Engineer: How does an antibody grip a site where small hydrophobic patches lie among acidic and amide side chains? The target is a transcriptional regulator from Hafnia alvei, possibly just one domain of it.

Target sequence: MDLKTYLKSNRITQQQFADIVGCSQSSISSVIKGKSKFGPETAVEVAAATNYEVTPHELRPTIFIRPTDGIPEEHQNTTKEN

Starting Fv, heavy chain (HC) and light chain (LC): VH: QVQLQESGPGLVKPSETLSLTCTVSGGSDYLSPPAWGWIRQPPGKGLEWIGSIYRSGSADYNPSLKSRVTISVDTSKNQFSLKMNSMTAADTAVYYCARGRVFILPGSGGGTVFSGNYWGQGTLVTVSS VL: QSALTQPPSVSGAPGQRVAISCTGSSANTEPLDYVHWYQQLPRTAPKLLIYGNNLRASGVPDRFSGSQSGTSASLVITGLQPEDEADYFCQSLDASLGAQVFGTGTKVTVL

Analyst: It has to cover the nonpolar surface while finding partners for the polar groups. These binders have been neither made nor tested, so every structure and outcome is a prediction. Numbering runs sequentially along each chain, and residues without an HC or LC label belong to the target.

At the start, HC Ile104 rests against Ile12, Phe17, Ile20 and Ala49, while HC Pro33 meets Ile20, Ala48 and Ala49. HC Arg55 forms a salt bridge with Glu45, and LC Tyr34 hydrogen-bonds to Asn51. Each variant is compared with the parent, the best design so far.

Engineer: What does HC Leu31→Gly do in CDR-H1?

Analyst: Computed binding is essentially unchanged, so the parent stays. The leucine has no stable target contact, and glycine only grazes Val44, Glu45 and Ala48. HC Pro33 trades Ile20 for Val21 and Glu45, while HC Arg101 loses a hydrogen bond to the Ala48 backbone. The gains and losses may cancel.

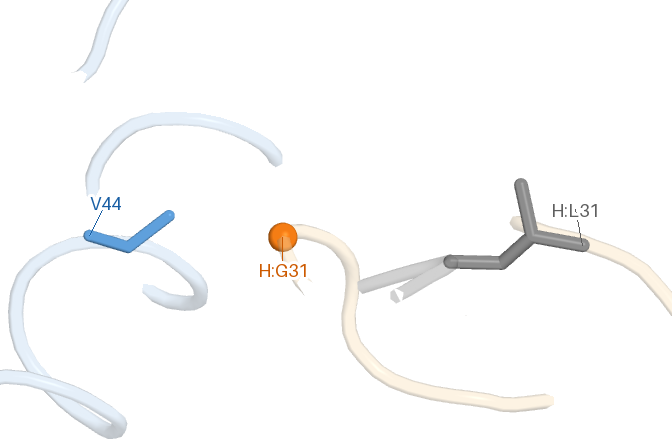
HC Leu31→Gly near Val44, with the old binder overlaid on the new pose, the old side chain gray, the new residue orange and the target blue. Throughout, dashed lines are the polar contacts of just the one model drawn; the description keeps to bonds found in a majority of the models.

Engineer: And HC Pro106→Arg, in CDR-H3?

Analyst: Predicted affinity rises, and this variant becomes the parent. Proline merely brushes Asn10, whereas arginine forms a salt bridge with Glu53 in a target loop. Its long, positively charged side chain reaches a carboxylate that proline cannot pair with, which probably explains the gain.

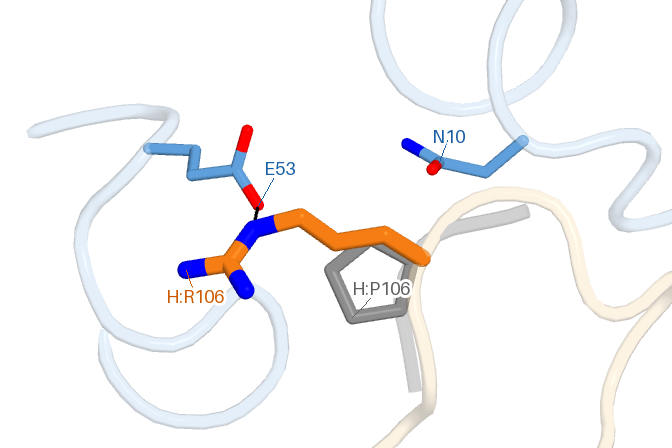
HC Pro106→Arg with Asn10 and Glu53.

Engineer: How does LC Asn54→Lys in CDR-L2 fare?

Analyst: It ranks lower and is dropped. Neither asparagine nor lysine keeps a steady contact with the target, so the contacts do not explain the decline. The added positive charge finds no lasting partner.

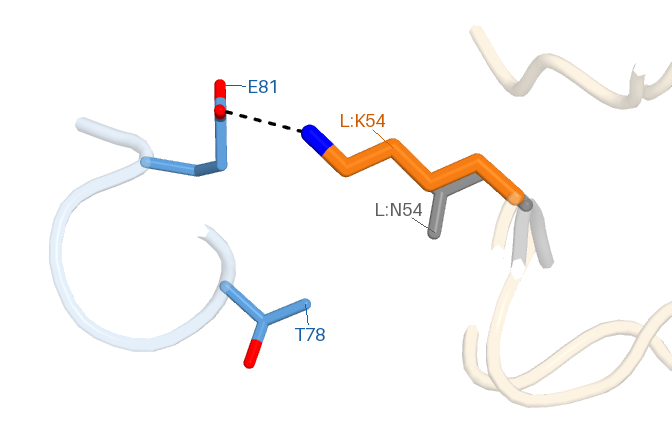
LC Asn54→Lys with Thr78 and Glu81.

Engineer: What about HC Pro33→Lys in CDR-H1?

Analyst: Computed binding goes down sharply, and the parent stands. Proline lies against Ile20 and Ala49, but with lysine the complex cannot be placed reliably. A compact nonpolar ring suits those helical residues, and a long charged chain plausibly fits poorly while also loosening the loop.

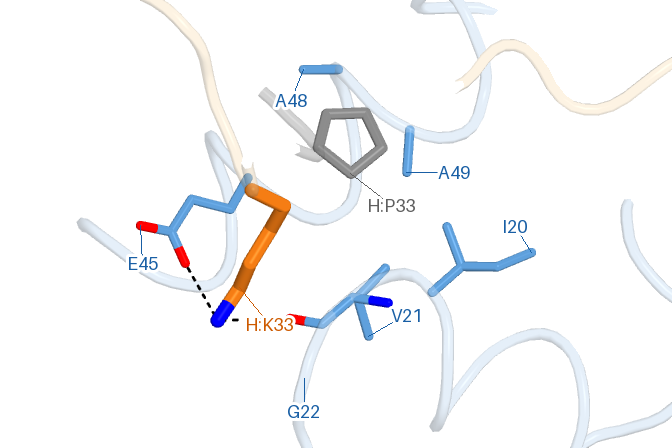
HC Pro33→Lys amid Ile20, Val21, Glu45, Ala48 and Ala49.

Engineer: Suppose HC Ser32→Arg comes together with HC Arg55→Leu?

Analyst: The pair is inferior by the score and is not kept. HC Arg32 makes a salt bridge with Glu45, which serine only skims. Meanwhile, leucine in CDR-H2 gives up both the original Glu45 bridge and a hydrogen bond to the Val21 backbone, retaining just a faint touch on Val21. The relocated bridge may not replace both interactions, though neither mutation is isolated.

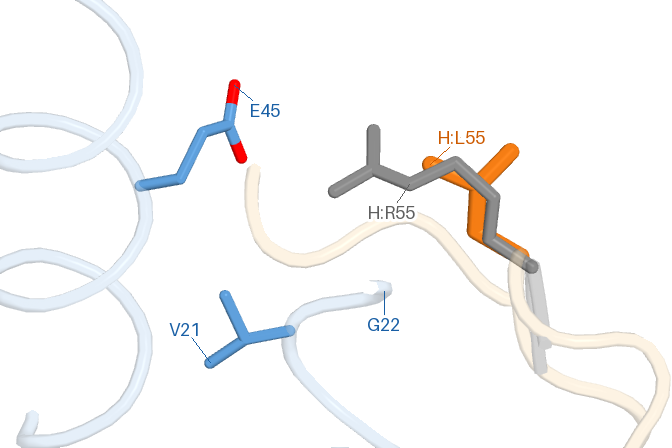
HC Arg55→Leu with Val21, Gly22 and Glu45.

Engineer: What happens with HC Leu31→Gly plus HC Gly111→Phe?

Analyst: The modelled interface improves, and both mutations carry forward. HC Gly31 again grazes Val44, Glu45 and Ala48, while HC position 111 has no stable target contact before or after. HC Pro33 shifts from Ile20 and Ala49 to Val21 and Glu45, and HC Tyr54 picks up Asp19. HC Gly31 alone was neutral on the starting design, so the phenylalanine may help shape CDR-H3, but it is never assessed by itself.

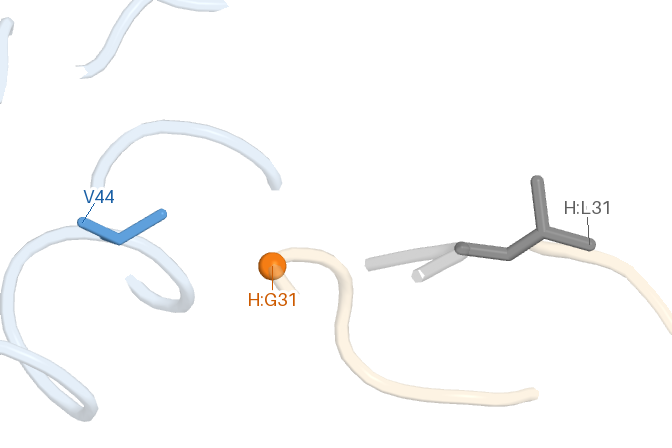
HC Leu31→Gly near Val44, with the old binder overlaid on the new pose.

Engineer: How about HC Pro33→Ala with HC Ile104→Arg?

Analyst: Predicted affinity falls steeply, so the parent is retained. In the parent, proline touches Val21 and Glu45, and isoleucine nestles against Ile12, Phe17 and Ile20. The variant has no dependable binding geometry. Burying a charge in that hydrophobic cluster is likely costly, but losing the proline ring could matter too.

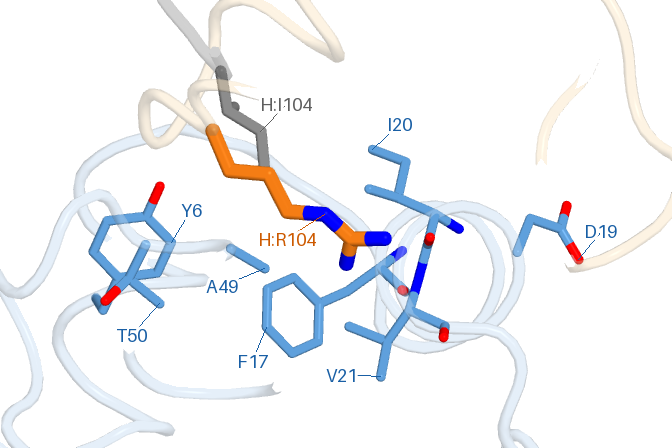
HC Ile104→Arg overlaid on the parent's pose, near Tyr6, Phe17, Ile20 and Ala49.

Engineer: What comes of HC Pro34→Val in CDR-H1?

Analyst: This variant is superior by the score and takes over as parent. Neither residue steadily contacts the target, so the effect seems indirect. Next door, HC Pro33 gains Ala48 and Ala49, and HC Phe103 settles onto Ala49. HC Tyr54 loses Asp19, while HC Arg101 and HC Gly107 lose hydrogen bonds involving Ala48 and Arg11, respectively. Removing one of two consecutive prolines may let the loops fit the alanine patch more closely.

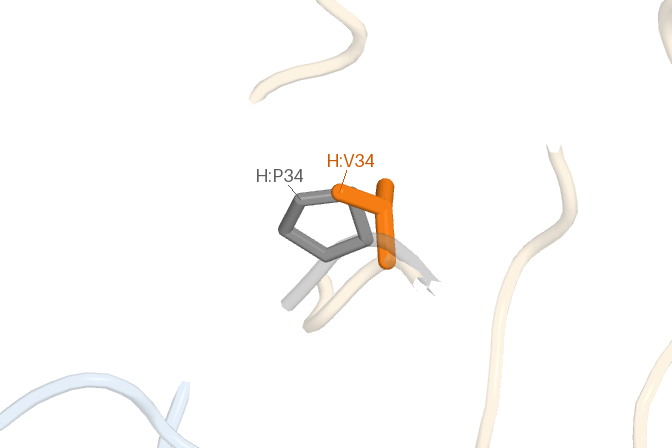
HC Pro34→Val, with no target residue close enough to draw.

Engineer: And HC Gly110→Leu combined with LC Tyr51→Met?

Analyst: The modelled interface deteriorates badly, and both are discarded. The parent's glycine just skirts Ile12 and Ile20, and its framework tyrosine hydrogen-bonds to Glu74. The variant's placement is too uncertain to assign contacts. Leucine may crowd the CDR-H3 loop, and methionine has no hydroxyl to offer, but their shares cannot be separated.

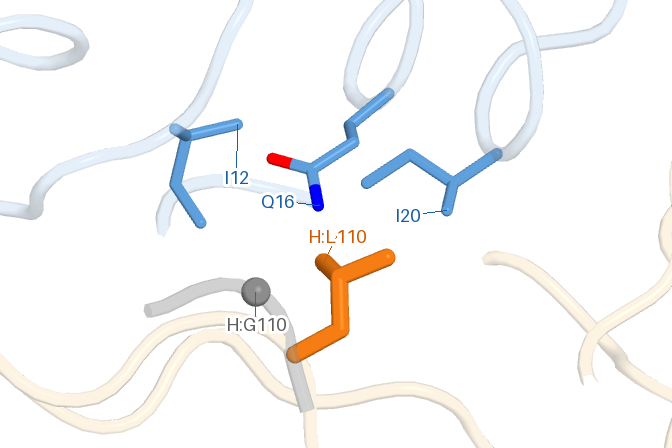
HC Gly110→Leu with Ile12, Gln16 and Ile20.

Engineer: Where do HC Gly107→Gln and HC Gly109→Phe, both in CDR-H3, leave the design?

Analyst: It ranks far lower, leaving the parent in place. The backbone hydrogen bonds from these positions to Asn10 and Gln16 survive, and the new phenylalanine leans on Arg11. Contacts also appear with Ile20, Ala49 and Asn51, yet HC Phe103 loses its own hold on Ala49 and Asn51. Glycine allows backbone angles that are costly for other residues, so one or both replacements may strain the loop.

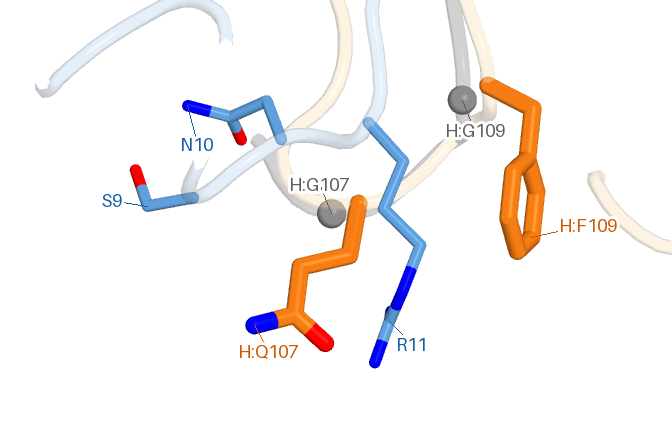
HC Gly107→Gln and HC Gly109→Phe with Ser9, Asn10 and Arg11.

Engineer: What is the effect of HC Ser56→Asp in CDR-H2?

Analyst: A large fall in predicted affinity rules it out. Serine sits against Asp19 and hydrogen-bonds to its backbone, whereas the aspartate variant yields no trustworthy pose. The mutation probably removes a hydrogen-bond donor and brings two negative charges together.

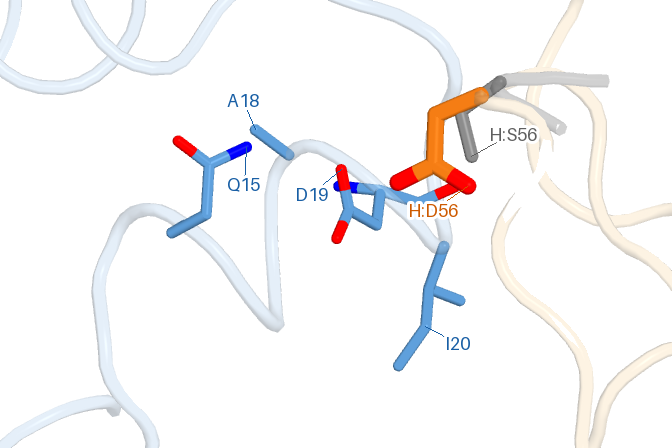
HC Ser56→Asp overlaid on the parent's pose, near Gln15, Ala18, Asp19 and Ile20.

Engineer: How does HC Arg106→Val compare?

Analyst: Computed binding goes down heavily, so arginine stays. Both its packing and its salt bridge with Glu53 vanish, and valine only brushes Asn10, as the original proline did. This supports the idea that the position needs reach and positive charge.

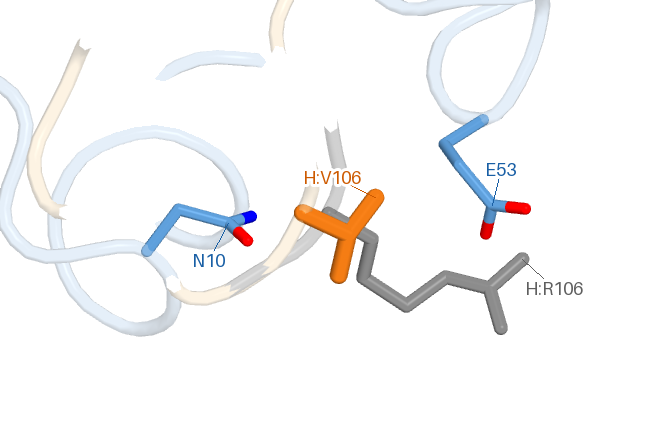
HC Arg106→Val with Asn10 and Glu53.

Engineer: What about HC Phe103→Pro alongside LC Tyr34→Ser?

Analyst: By the score, the pair is far inferior and is set aside. In the parent, the phenylalanine covers Ala49 and Asn51, and the tyrosine hydrogen-bonds to Asn51. With both rings gone, no reliable arrangement emerges. Proline may distort CDR-H3, and serine is probably too short to reach, so either could be responsible.

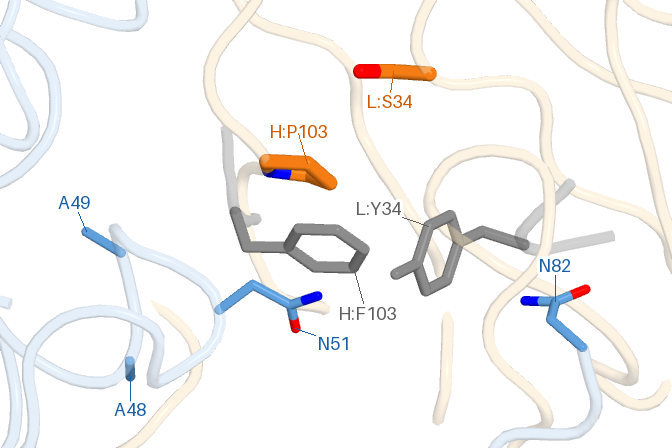
HC Phe103→Pro and LC Tyr34→Ser with Ala48, Ala49, Asn51 and Asn82.

Engineer: And LC Tyr34→His by itself, in CDR-L1?

Analyst: It ranks much lower, and tyrosine is kept. Histidine still touches Asn51 but makes no hydrogen bond to it. HC Phe103 also loses Ala49 and Asn51, although HC Ile104 gains packing with Ala49 and LC Leu55 with His75. Tyrosine's longer reach seems to secure Asn51 and may help seat HC Phe103.

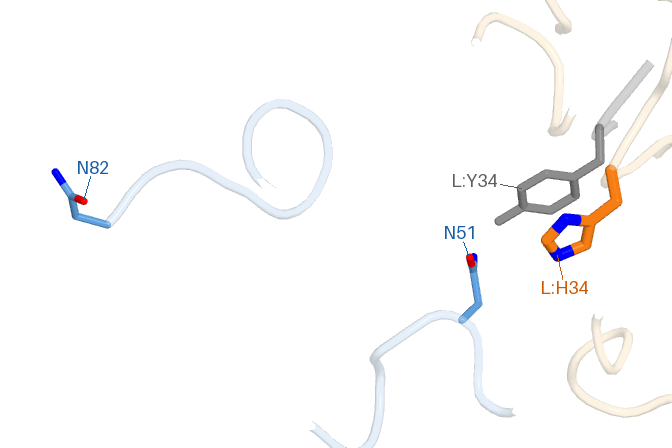
LC Tyr34→His with Asn51 and Asn82.

Engineer: How do HC Ile104→Phe and HC Arg106→Asn do together?

Analyst: Predicted affinity falls, and the parent holds. Phenylalanine keeps Ile12, Phe17, Ile20 and the backbone hydrogen bond with Ala49, and adds packing against Ala49. Asparagine still meets Glu53 but cannot form a salt bridge. Extra contacts with Ile20 and Asn10 appear elsewhere. The lost charge is a likely cause, leaving the merit of phenylalanine unresolved.

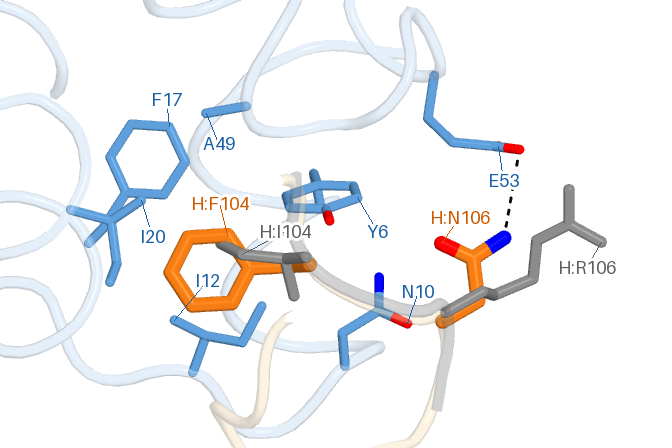
HC Ile104→Phe and HC Arg106→Asn with Ile12, Phe17, Ile20, Ala49 and Glu53.

Engineer: What follows from HC Val34→Pro with HC Phe103→Tyr?

Analyst: The modelled interface deteriorates severely, so neither is adopted. HC position 34 still has no steady contact, while tyrosine loses Ala49 and scarcely reaches Asn51. HC Pro33 leaves Ala48, and HC Ile104 loses its backbone bond with Ala49, despite new contacts elsewhere with Asn10, Arg11 and Asn51. Restoring proline undoes an earlier gain, and the added hydroxyl may also suit this patch poorly.

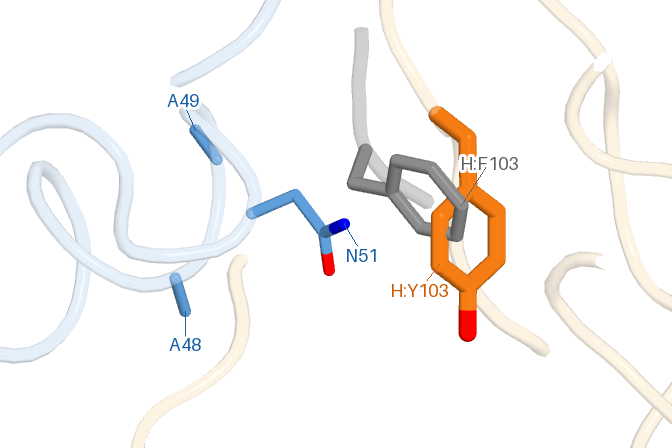
HC Phe103→Tyr with Ala48, Ala49 and Asn51.

Engineer: And LC Tyr51→Leu, in the framework?

Analyst: Computed binding goes down, and the parent remains. Tyrosine's hydrogen bond to Glu74 disappears, and leucine makes no lasting contact. A shorter, purely nonpolar side chain appears to be a poor match for this carboxylate.

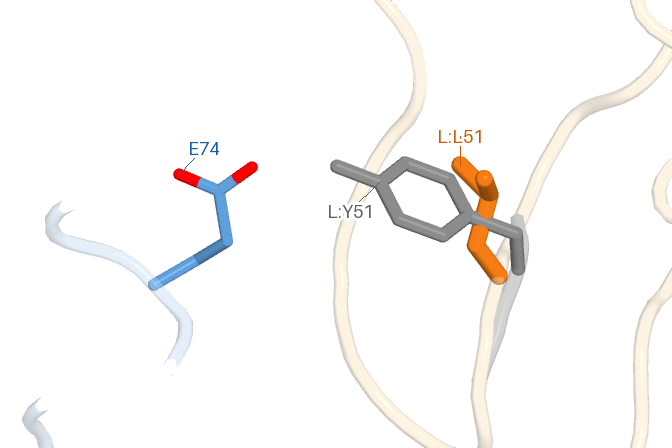
LC Tyr51→Leu with Glu74.

Engineer: Which design is best overall?

Analyst: The one carrying HC Leu31→Gly, HC Pro34→Val, HC Pro106→Arg and HC Gly111→Phe. It ranks far higher than the start, with a confidently modelled interface.

Final sequence: VH: QVQLQESGPGLVKPSETLSLTCTVSGGSDYGSPVAWGWIRQPPGKGLEWIGSIYRSGSADYNPSLKSRVTISVDTSKNQFSLKMNSMTAADTAVYYCARGRVFILRGSGGFTVFSGNYWGQGTLVTVSS VL: QSALTQPPSVSGAPGQRVAISCTGSSANTEPLDYVHWYQQLPRTAPKLLIYGNNLRASGVPDRFSGSQSGTSASLVITGLQPEDEADYFCQSLDASLGAQVFGTGTKVTVL

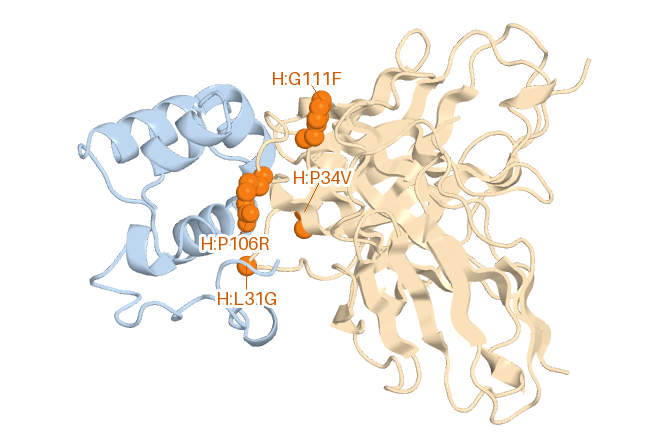
The final complex, with the target pale blue, the binder pale orange and the changed side chains as orange spheres.

Engineer: So what does this target want from a binder?

Analyst: The predictions favor a nonpolar centre with well-placed polar partners around it. HC Ile104 covers Ile12, Phe17 and Ile20, while compact HC Pro33 and aromatic HC Phe103 lie over the patch around Ala49. HC Arg55 and HC Arg106 supply positive charge to Glu45 and Glu53, and small, neutral HC Ser56 suits Asp19. LC Tyr34 and LC Tyr51 offer long-reaching hydroxyls to Asn51 and Glu74. Behind the contacts, valine is preferred to proline at HC position 34.

The predictions argue against charge in the hydrophobic centre, an acid facing Asp19, and shortening either LC tyrosine. Bulk in place of the glycines at HC positions 107, 109 and 110 also looks risky, though that evidence comes only from paired mutations.